The target was a DUF6314 domain-containing protein from Rhodobacterales.

Target sequence: MSLPRRLSDFEGHWSLTRTILDMQAGQVVQADGHTVLSPTEDGLIYDEEVTLRVPRQAEMKGTRRYLWHAAGEAIAINFDDGRYFHRLALGQAHASDHHDCPPDSYYAVYDFSAWPVWSVRWIVSGPRKSYEMSTEYRLR

Starting nanobody, numbered sequentially along the chain: EVQLQASGGGLVQAGGSLRLSCAASRSIADMKLLGWYRQAPGKQRELVASIDRLGFRLYPDSVKGRFAISRDNAENTVYLQMNSLKPEDTAVYYCNTITSYLQEFWGQGTQVTVSS

Predicted starting complex, target first:
Amino acid sequence: MSLPRRLSDFEGHWSLTRTILDMQAGQVVQADGHTVLSPTEDGLIYDEEVTLRVPRQAEMKGTRRYLWHAAGEAIAINFDDGRYFHRLALGQAHASDHHDCPPDSYYAVYDFSAWPVWSVRWIVSGPRKSYEMSTEYRLR
Amino acid sequence: EVQLQASGGGLVQAGGSLRLSCAASRSIADMKLLGWYRQAPGKQRELVASIDRLGFRLYPDSVKGRFAISRDNAENTVYLQMNSLKPEDTAVYYCNTITSYLQEFWGQGTQVTVSS
């Protein structure tokens, strides 16, 4: 079983599929698109572009950018303004971390057991928010 | 209470660009959602861009690739960069915020007019 061991193992072009289970609204949102992880002097830039499909609504385009940096045997993931987001431990098939943005709580579970196919599941809870977001990445 | 003041509208030729600004009366760093909407005469108000606190930006197909939302937390300001403007982009543009406790606040509109 191959596993990612270092930041550079993520560099490249990834197709993605995403399912969002919105428990608060009682609906399922689908998305697909791609992510490019591009090298910089200090790490990788994560650039995501997706088409979001909400039932009975016109399609929407979504984007996000994160900054990925090597941190020992892990990756530190920051928002695009440089603030810390969470940490991805390497060297094992599953890794998890937590991000608090009160009053909401965000919990991530990464799965590398089928590398280079990998996934992340975000479990999000708060006073008026409850959803799970699952994303699967495949090399293009 | 959050007060929002939108500015930067005006008259522009088709193909041109404008940058709208929305200054907030308090910190926007922890807002659940920041957004820009527009309303043309006789039409419903529609979302043109949003950004959540995790940096996820969302756009309808009508403006994708032409409009970009951004924010400056130090200046408590959200921006809408509008490029490749078309006459159908003519509308009053409103900024809006939703707080962590789901309170919604709207700015005054700023008129954007795109001539052919």

The structures and binding effects described here were all predicted by computation, and none was measured in a laboratory.

## Mutant 1: R57K

The predicted effect of R57K, in CDR2, was neutral. The binder's Arg57 had made a backbone-to-backbone hydrogen bond with target Thr63 and a salt bridge with target Asp80. Lysine preserved the positive charge and the main-chain bond, but the shorter side chain no longer paired with Asp80. Elsewhere, binder Tyr101 came into contact with target Pro103. The salt bridge may have been worth little, as is common for ion pairs exposed to water, or the new contact may have offset its loss. The starting design remained the incumbent.

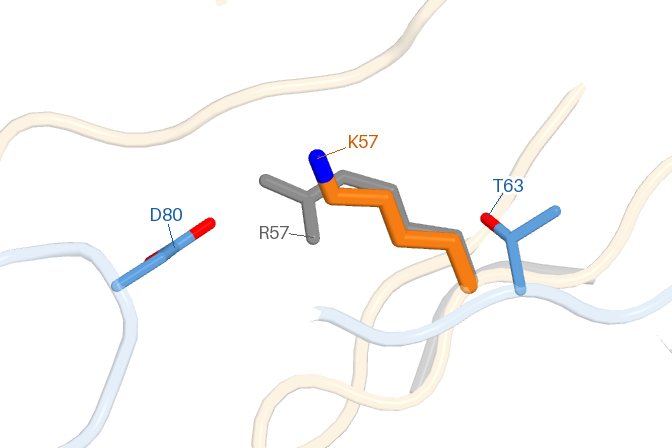
R57K beside target Thr63 and Asp80, with the old side chain in gray, the new one in orange and the target's residues in blue. Here and below, any dashes link polar atoms that lie close in one sampled model; a bond that most other predictions lack is treated as absent in the text.

## Mutant 2: L54R

L54R, also in CDR2, had a negative predicted effect. The binder's Leu54 had nestled among target Phe79, Phe85 and Tyr106, while its backbone hydrogen-bonded to target Tyr66. Arginine still touched those aromatic rings and found a hydrogen bond to target Tyr131, but it lost the bond to Tyr66 and brought its charge close to target Arg64. Next door, binder Arg53 gave up its bond to the backbone of target Cys101, and its own backbone bonded to target Arg83.

The likely problem was a positive charge placed in a largely nonpolar pocket, near another positive charge. One new hydrogen bond would not readily repay that cost. The mutation was dropped.

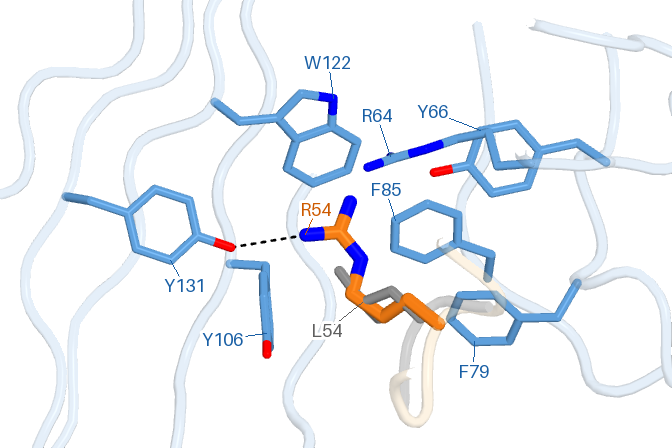
L54R among target Arg64, Tyr66, Phe79, Phe85, Tyr106 and Tyr131.

## Mutant 3: L58F

For L58F, the predicted effect was strongly negative. Leu58, in the binder's CDR2, had rested against target Leu52 and Met60. Phenylalanine kept only the Leu52 contact. The disturbance extended to binder Phe56, which left target Val50, Gly62 and Thr63 and met target Met133 instead.

Both side chains are hydrophobic, so size and shape were the more plausible cause. A broad, rigid ring may not have fitted where the leucine lay, forcing this stretch of CDR2 to sit differently against the target's strands. The incumbent kept Leu58.

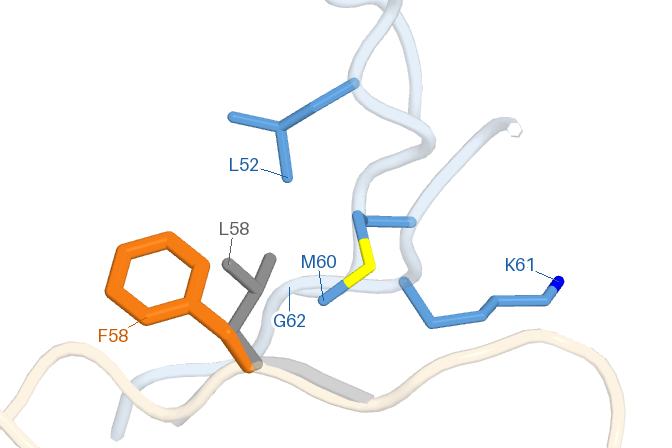
L58F next to target Leu52, Met60, Lys61 and Gly62.

## Mutant 4: L54F

L54F made no appreciable difference to predicted binding. Like the leucine before it, the binder's Phe54 touched target Phe79 and Tyr106. It exchanged the contact with target Phe85 for one with target Cys101 and lost the backbone hydrogen bond to target Tyr66, while the backbone of binder Arg53 gained a bond to target Arg83.

This helped to interpret L54R. Both mutants lost the Tyr66 bond, yet only arginine was penalized, which pointed to its charge as the likelier culprit. The pocket appeared to accept a larger nonpolar side chain without rewarding it, and leucine stayed.

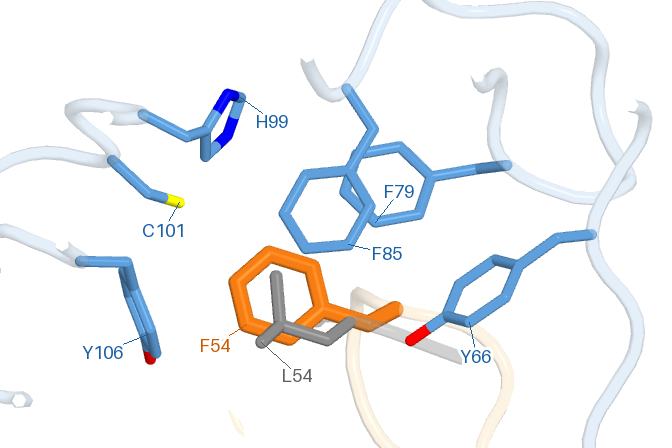
L54F with target Tyr66, Phe79, Phe85, Cys101 and Tyr106.

## Mutant 5: L102G

In CDR3, L102G produced a positive predicted effect. The binder's Leu102 had leaned on target Arg128, which glycine hardly reached, but the surrounding contacts grew richer. Binder Tyr101 settled against target Pro103 and Pro127. In CDR1, binder Lys32 formed a hydrogen bond to the backbone of target Arg128, and its charge was no longer close to that of target Lys129.

Removing a side chain can help when it lets the neighbors fit better. Glycine is small and allows backbone angles that other residues disfavor, so it may have freed CDR3 to lie more closely against the target's loops. The L102G mutant became the incumbent.

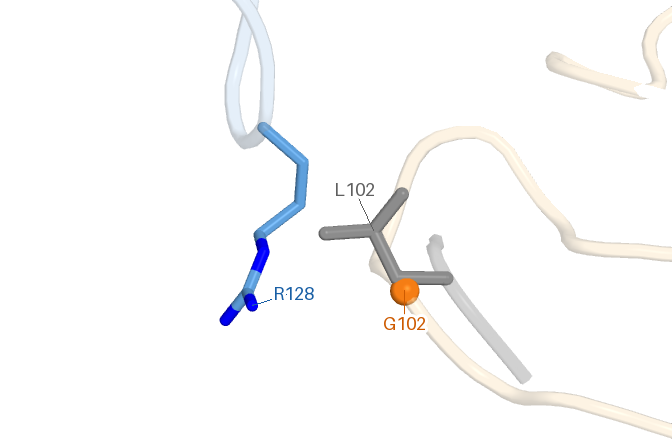
L102G near target Arg128.

## Mutant 6: F56Y

The predicted effect was negative when F56Y was added to the new incumbent. Phe56, in the binder's CDR2, had lain across target Val50, Gly62, Thr63 and Arg64. Tyrosine held on to all but Val50, and binder Leu58 lost touch with target Met60.

Tyrosine differs from phenylalanine only by a hydroxyl at the tip of the ring, and that group gained no hydrogen bond to the target. It may have been awkward to accommodate on a large, rigid side chain, though the contacts alone did not establish the cause. The mutation was not kept.

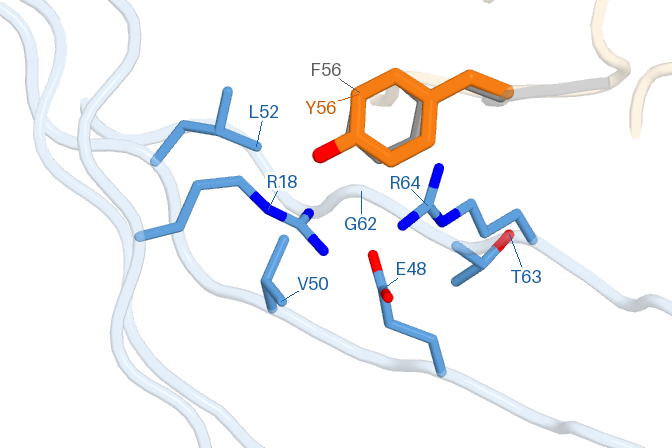
F56Y with target Val50, Gly62, Thr63 and Arg64.

## Mutant 7: K32D

K32D reversed a charge in CDR1, and its predicted effect was positive. In the incumbent, binder Lys32 had hydrogen-bonded to the backbone of target Arg128 and lain against target Lys129, leaving a positive side chain beside basic neighbors. Aspartate replaced those contacts with salt bridges to both Arg128 and Lys129. Binder Ile98 also came to rest against Arg128.

The new carboxylate was near target Asp104, a like charge, but complementing the basic patch evidently seemed to outweigh that repulsion. The mutation was carried forward, making K32D/L102G the incumbent.

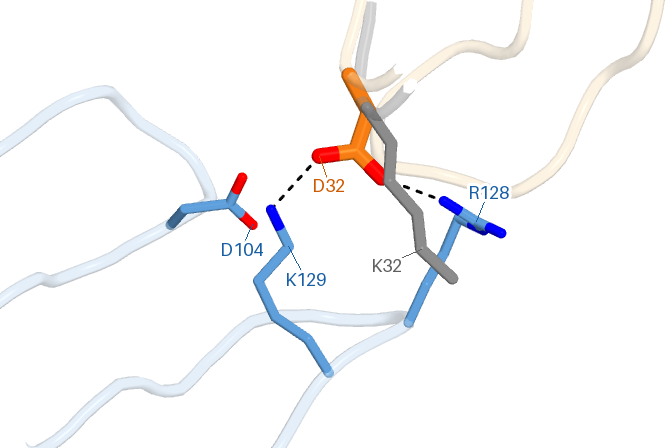
K32D beside target Asp104, Arg128 and Lys129.

## Mutant 8: F56E

With F56E, predicted binding was essentially unchanged. The binder's Glu56 gave up the ring's contacts with target Val50, Gly62 and Thr63. It remained against target Arg64 and formed a salt bridge with it, although it also approached the negative charge of target Glu48. Binder Leu54 lost contact with target Phe79, and binder Leu58 with target Met60.

The salt bridge could have compensated for the lost nonpolar surface, or that surface could have mattered less than it appeared to. This mutant could not separate those readings, and the incumbent stood.

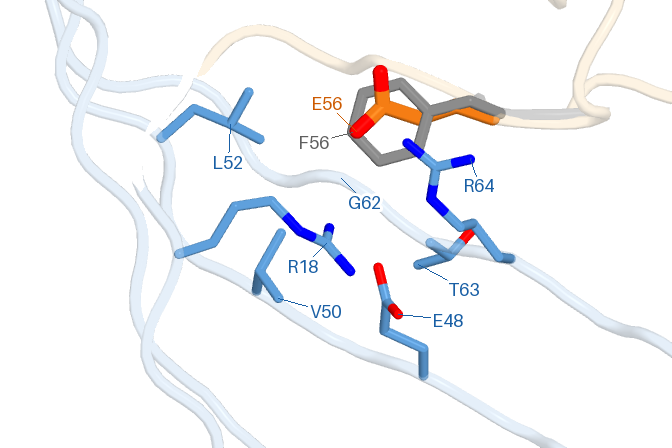
F56E with target Glu48, Val50, Gly62, Thr63 and Arg64.

## Mutant 9: F56S

F56S was likewise neutral in its predicted effect. Of the target residues that binder Phe56 had covered, serine touched only Arg64, and binder Leu58 again parted from target Met60.

Since serine had no salt bridge to offer, the ring itself seemed dispensable. Lost contacts with Val50 and Met60 therefore could not explain the tyrosine penalty, because glutamate and serine lost them too. Nor was polarity in general the problem. A poor fit of the longer, hydroxyl-tipped ring remained a plausible inference. By the same reasoning, L58F probably suffered from more than the loss of Phe56's usual contacts. Phe56 was retained.

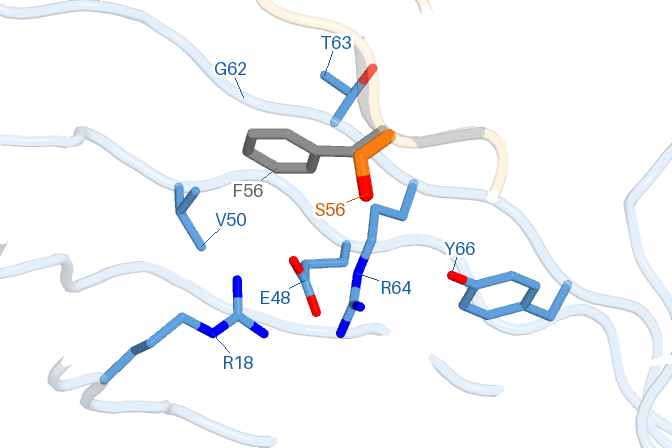
F56S near target Val50, Gly62, Thr63 and Arg64.

## Mutant 10: R53I

R53I, in CDR2, had neither a positive nor a negative predicted effect. The binder's Arg53 had lain along target Cys101, hydrogen-bonded to the backbone of target Cys101 and Pro102, and formed a salt bridge with target Asp104. Isoleucine preserved only the nonpolar contact with Cys101.

The contacts did not explain why so much could be lost without a penalty. Possibly the polar bonds only just repaid the cost of taking arginine out of water and fixing its flexible chain. The incumbent was unchanged.

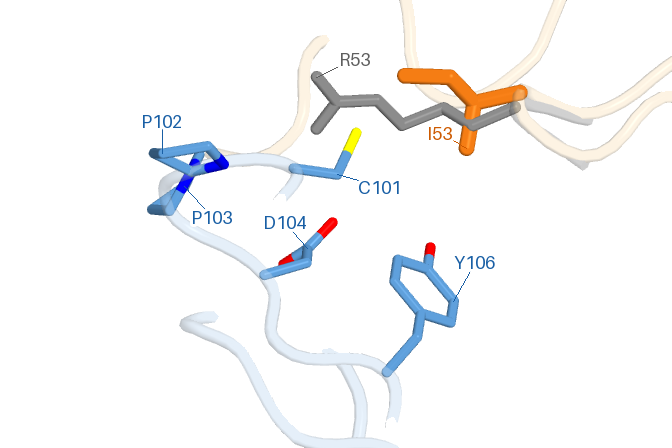
R53I beside target Cys101, Pro102 and Asp104.

## Mutant 11: L54I

The predicted effect of L54I was negligible. The binder's Ile54 reproduced the leucine's contacts with target Phe79, Phe85 and Tyr106, along with the backbone hydrogen bond to target Tyr66. Binder Phe56 additionally reached target Leu52.

Leucine, isoleucine and phenylalanine thus all fared alike here, suggesting that the aromatic pocket depended more on hydrophobic character than on an exact shape. Leu54 stayed in place.

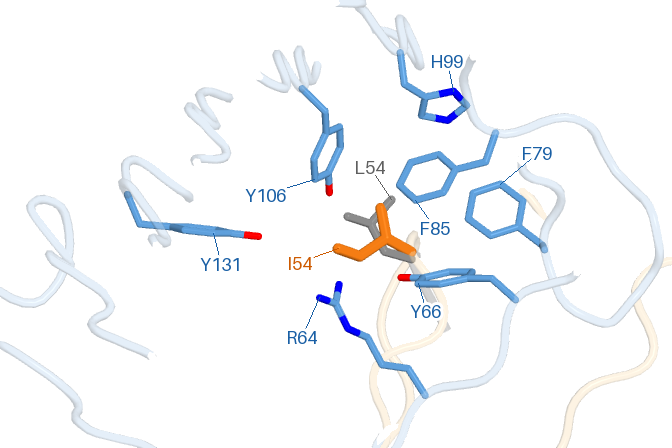
L54I among target Tyr66, Phe79, Phe85 and Tyr106.

## Mutant 12: I98L

I98L, in CDR3, left predicted binding about where it was. Binder Ile98 had touched target Arg128, whereas leucine made no consistent contact with the target. Binder Asp32 also lost its salt bridge to Arg128, while keeping the one to target Lys129.

Neither of these links to Arg128 therefore looked essential. The benefit of K32D may have come mainly from pairing with Lys129, or from removing a positive charge from a positive neighborhood. Ile98 was kept.

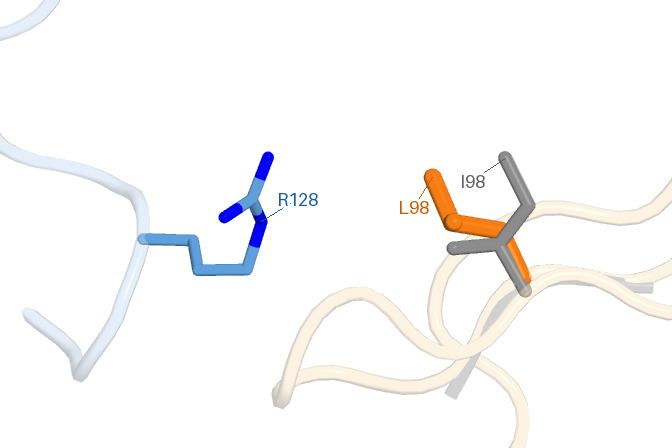
I98L near target Arg128.

## Mutant 13: R53K

For R53K, the predicted effect was again neutral. The binder's Lys53 retained arginine's contact with target Cys101, the hydrogen bond to that residue's backbone and the salt bridge with target Asp104, but not the bond to target Pro102. In the framework, binder Asp61 was no longer close to the like charge of target Glu59, with no evident benefit.

Arginine, lysine and isoleucine all touched Cys101 and performed similarly, so a positive charge seemed optional at this position. The mutation was not adopted.

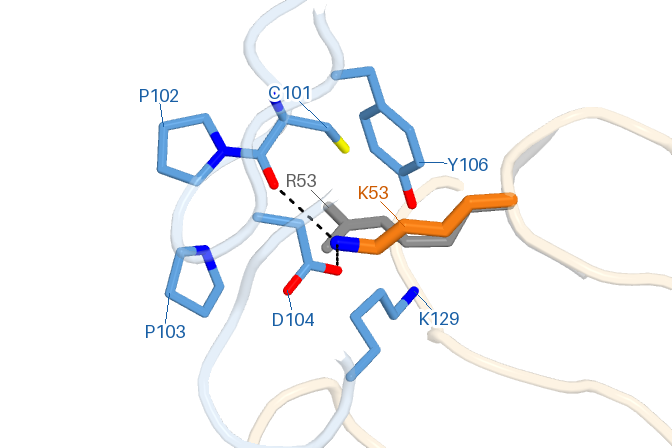
R53K with target Cys101, Pro102 and Asp104.

## Mutant 14: L58V

L58V shifted predicted binding in neither direction. Although shorter than leucine, the binder's Val58 still reached both target Leu52 and Met60. Set beside the large penalty for phenylalanine, this suggested that the site tolerated a smaller aliphatic side chain much more readily than a bulky ring. The incumbent held.

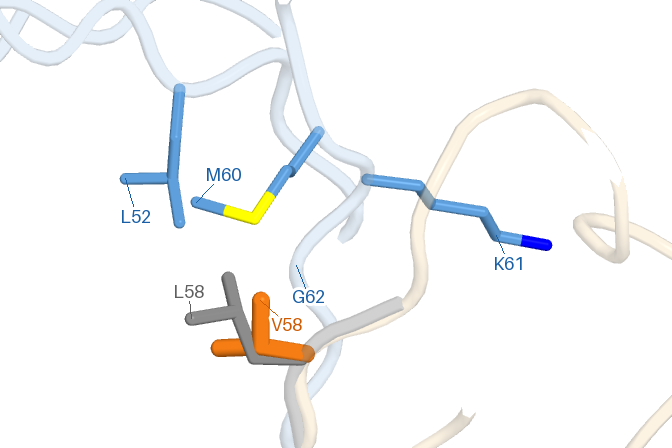
L58V next to target Leu52 and Met60.

## Mutant 15: T99D

T99D, in CDR3, had no discernible predicted effect. Binder Thr99 had only grazed target Arg128, and aspartate did the same without forming a salt bridge. Unlike Asp32, this carboxylate was presumably too poorly placed to exploit the basic patch. The mutation was not carried forward.

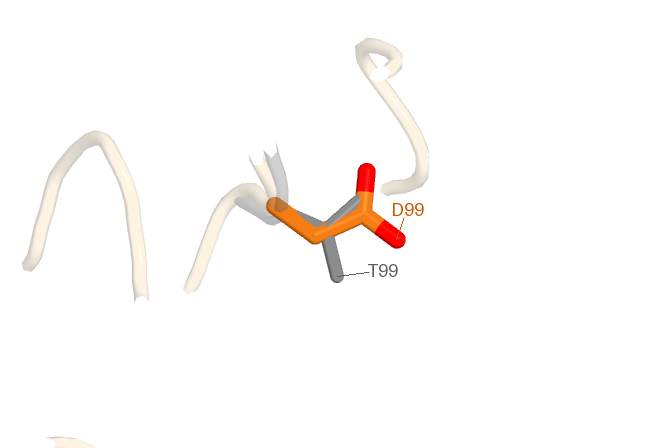
T99D, with no target residue close enough to be drawn.

## The final design and the target's preferences

The best design overall was K32D/L102G. Relative to the starting nanobody, its predicted effect on binding was strongly positive, and its interface was modelled with confidence.

Final sequence: EVQLQASGGGLVQAGGSLRLSCAASRSIADMDLLGWYRQAPGKQRELVASIDRLGFRLYPDSVKGRFAISRDNAENTVYLQMNSLKPEDTAVYYCNTITSYGQEFWGQGTQVTVSS

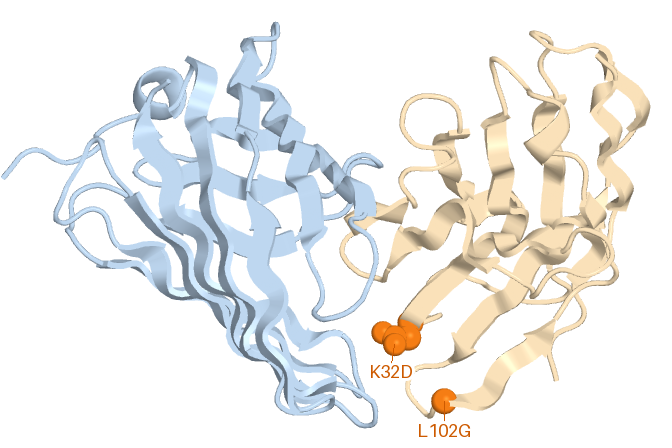
The whole final complex, with the target in pale blue, the binder in pale orange and the K32D/L102G changes as orange spheres.

CDR2 supplied most of the modelled interface. The backbones of binder Arg57 and Tyr59 paired with those of target Thr63 and Lys61, while framework Pro60 and Lys64 touched target Met60 and Lys61. Around this anchor, the predictions favored a hydrophobic side chain at binder position 54, facing target Phe79, Phe85 and Tyr106, and a compact aliphatic one at position 58, facing target Leu52 and Met60. They disfavored arginine at 54, tyrosine at 56 and, most strongly, phenylalanine at 58. Otherwise, binder position 56 accepted glutamate or serine, 53 accepted isoleucine or lysine, and 57 accepted lysine, all without gain.

The predicted gains came from CDR1 and CDR3, opposite the target's loops. There the predictions favored aspartate over lysine at binder position 32, facing target Arg128 and Lys129, and glycine over leucine at 102, with binder Tyr101 lying against target Pro103 and Pro127. Altogether, they favored a binder that kept a well-fitted nonpolar CDR2, left CDR3 room to settle and placed a negative charge within direct reach of the target's basic patch.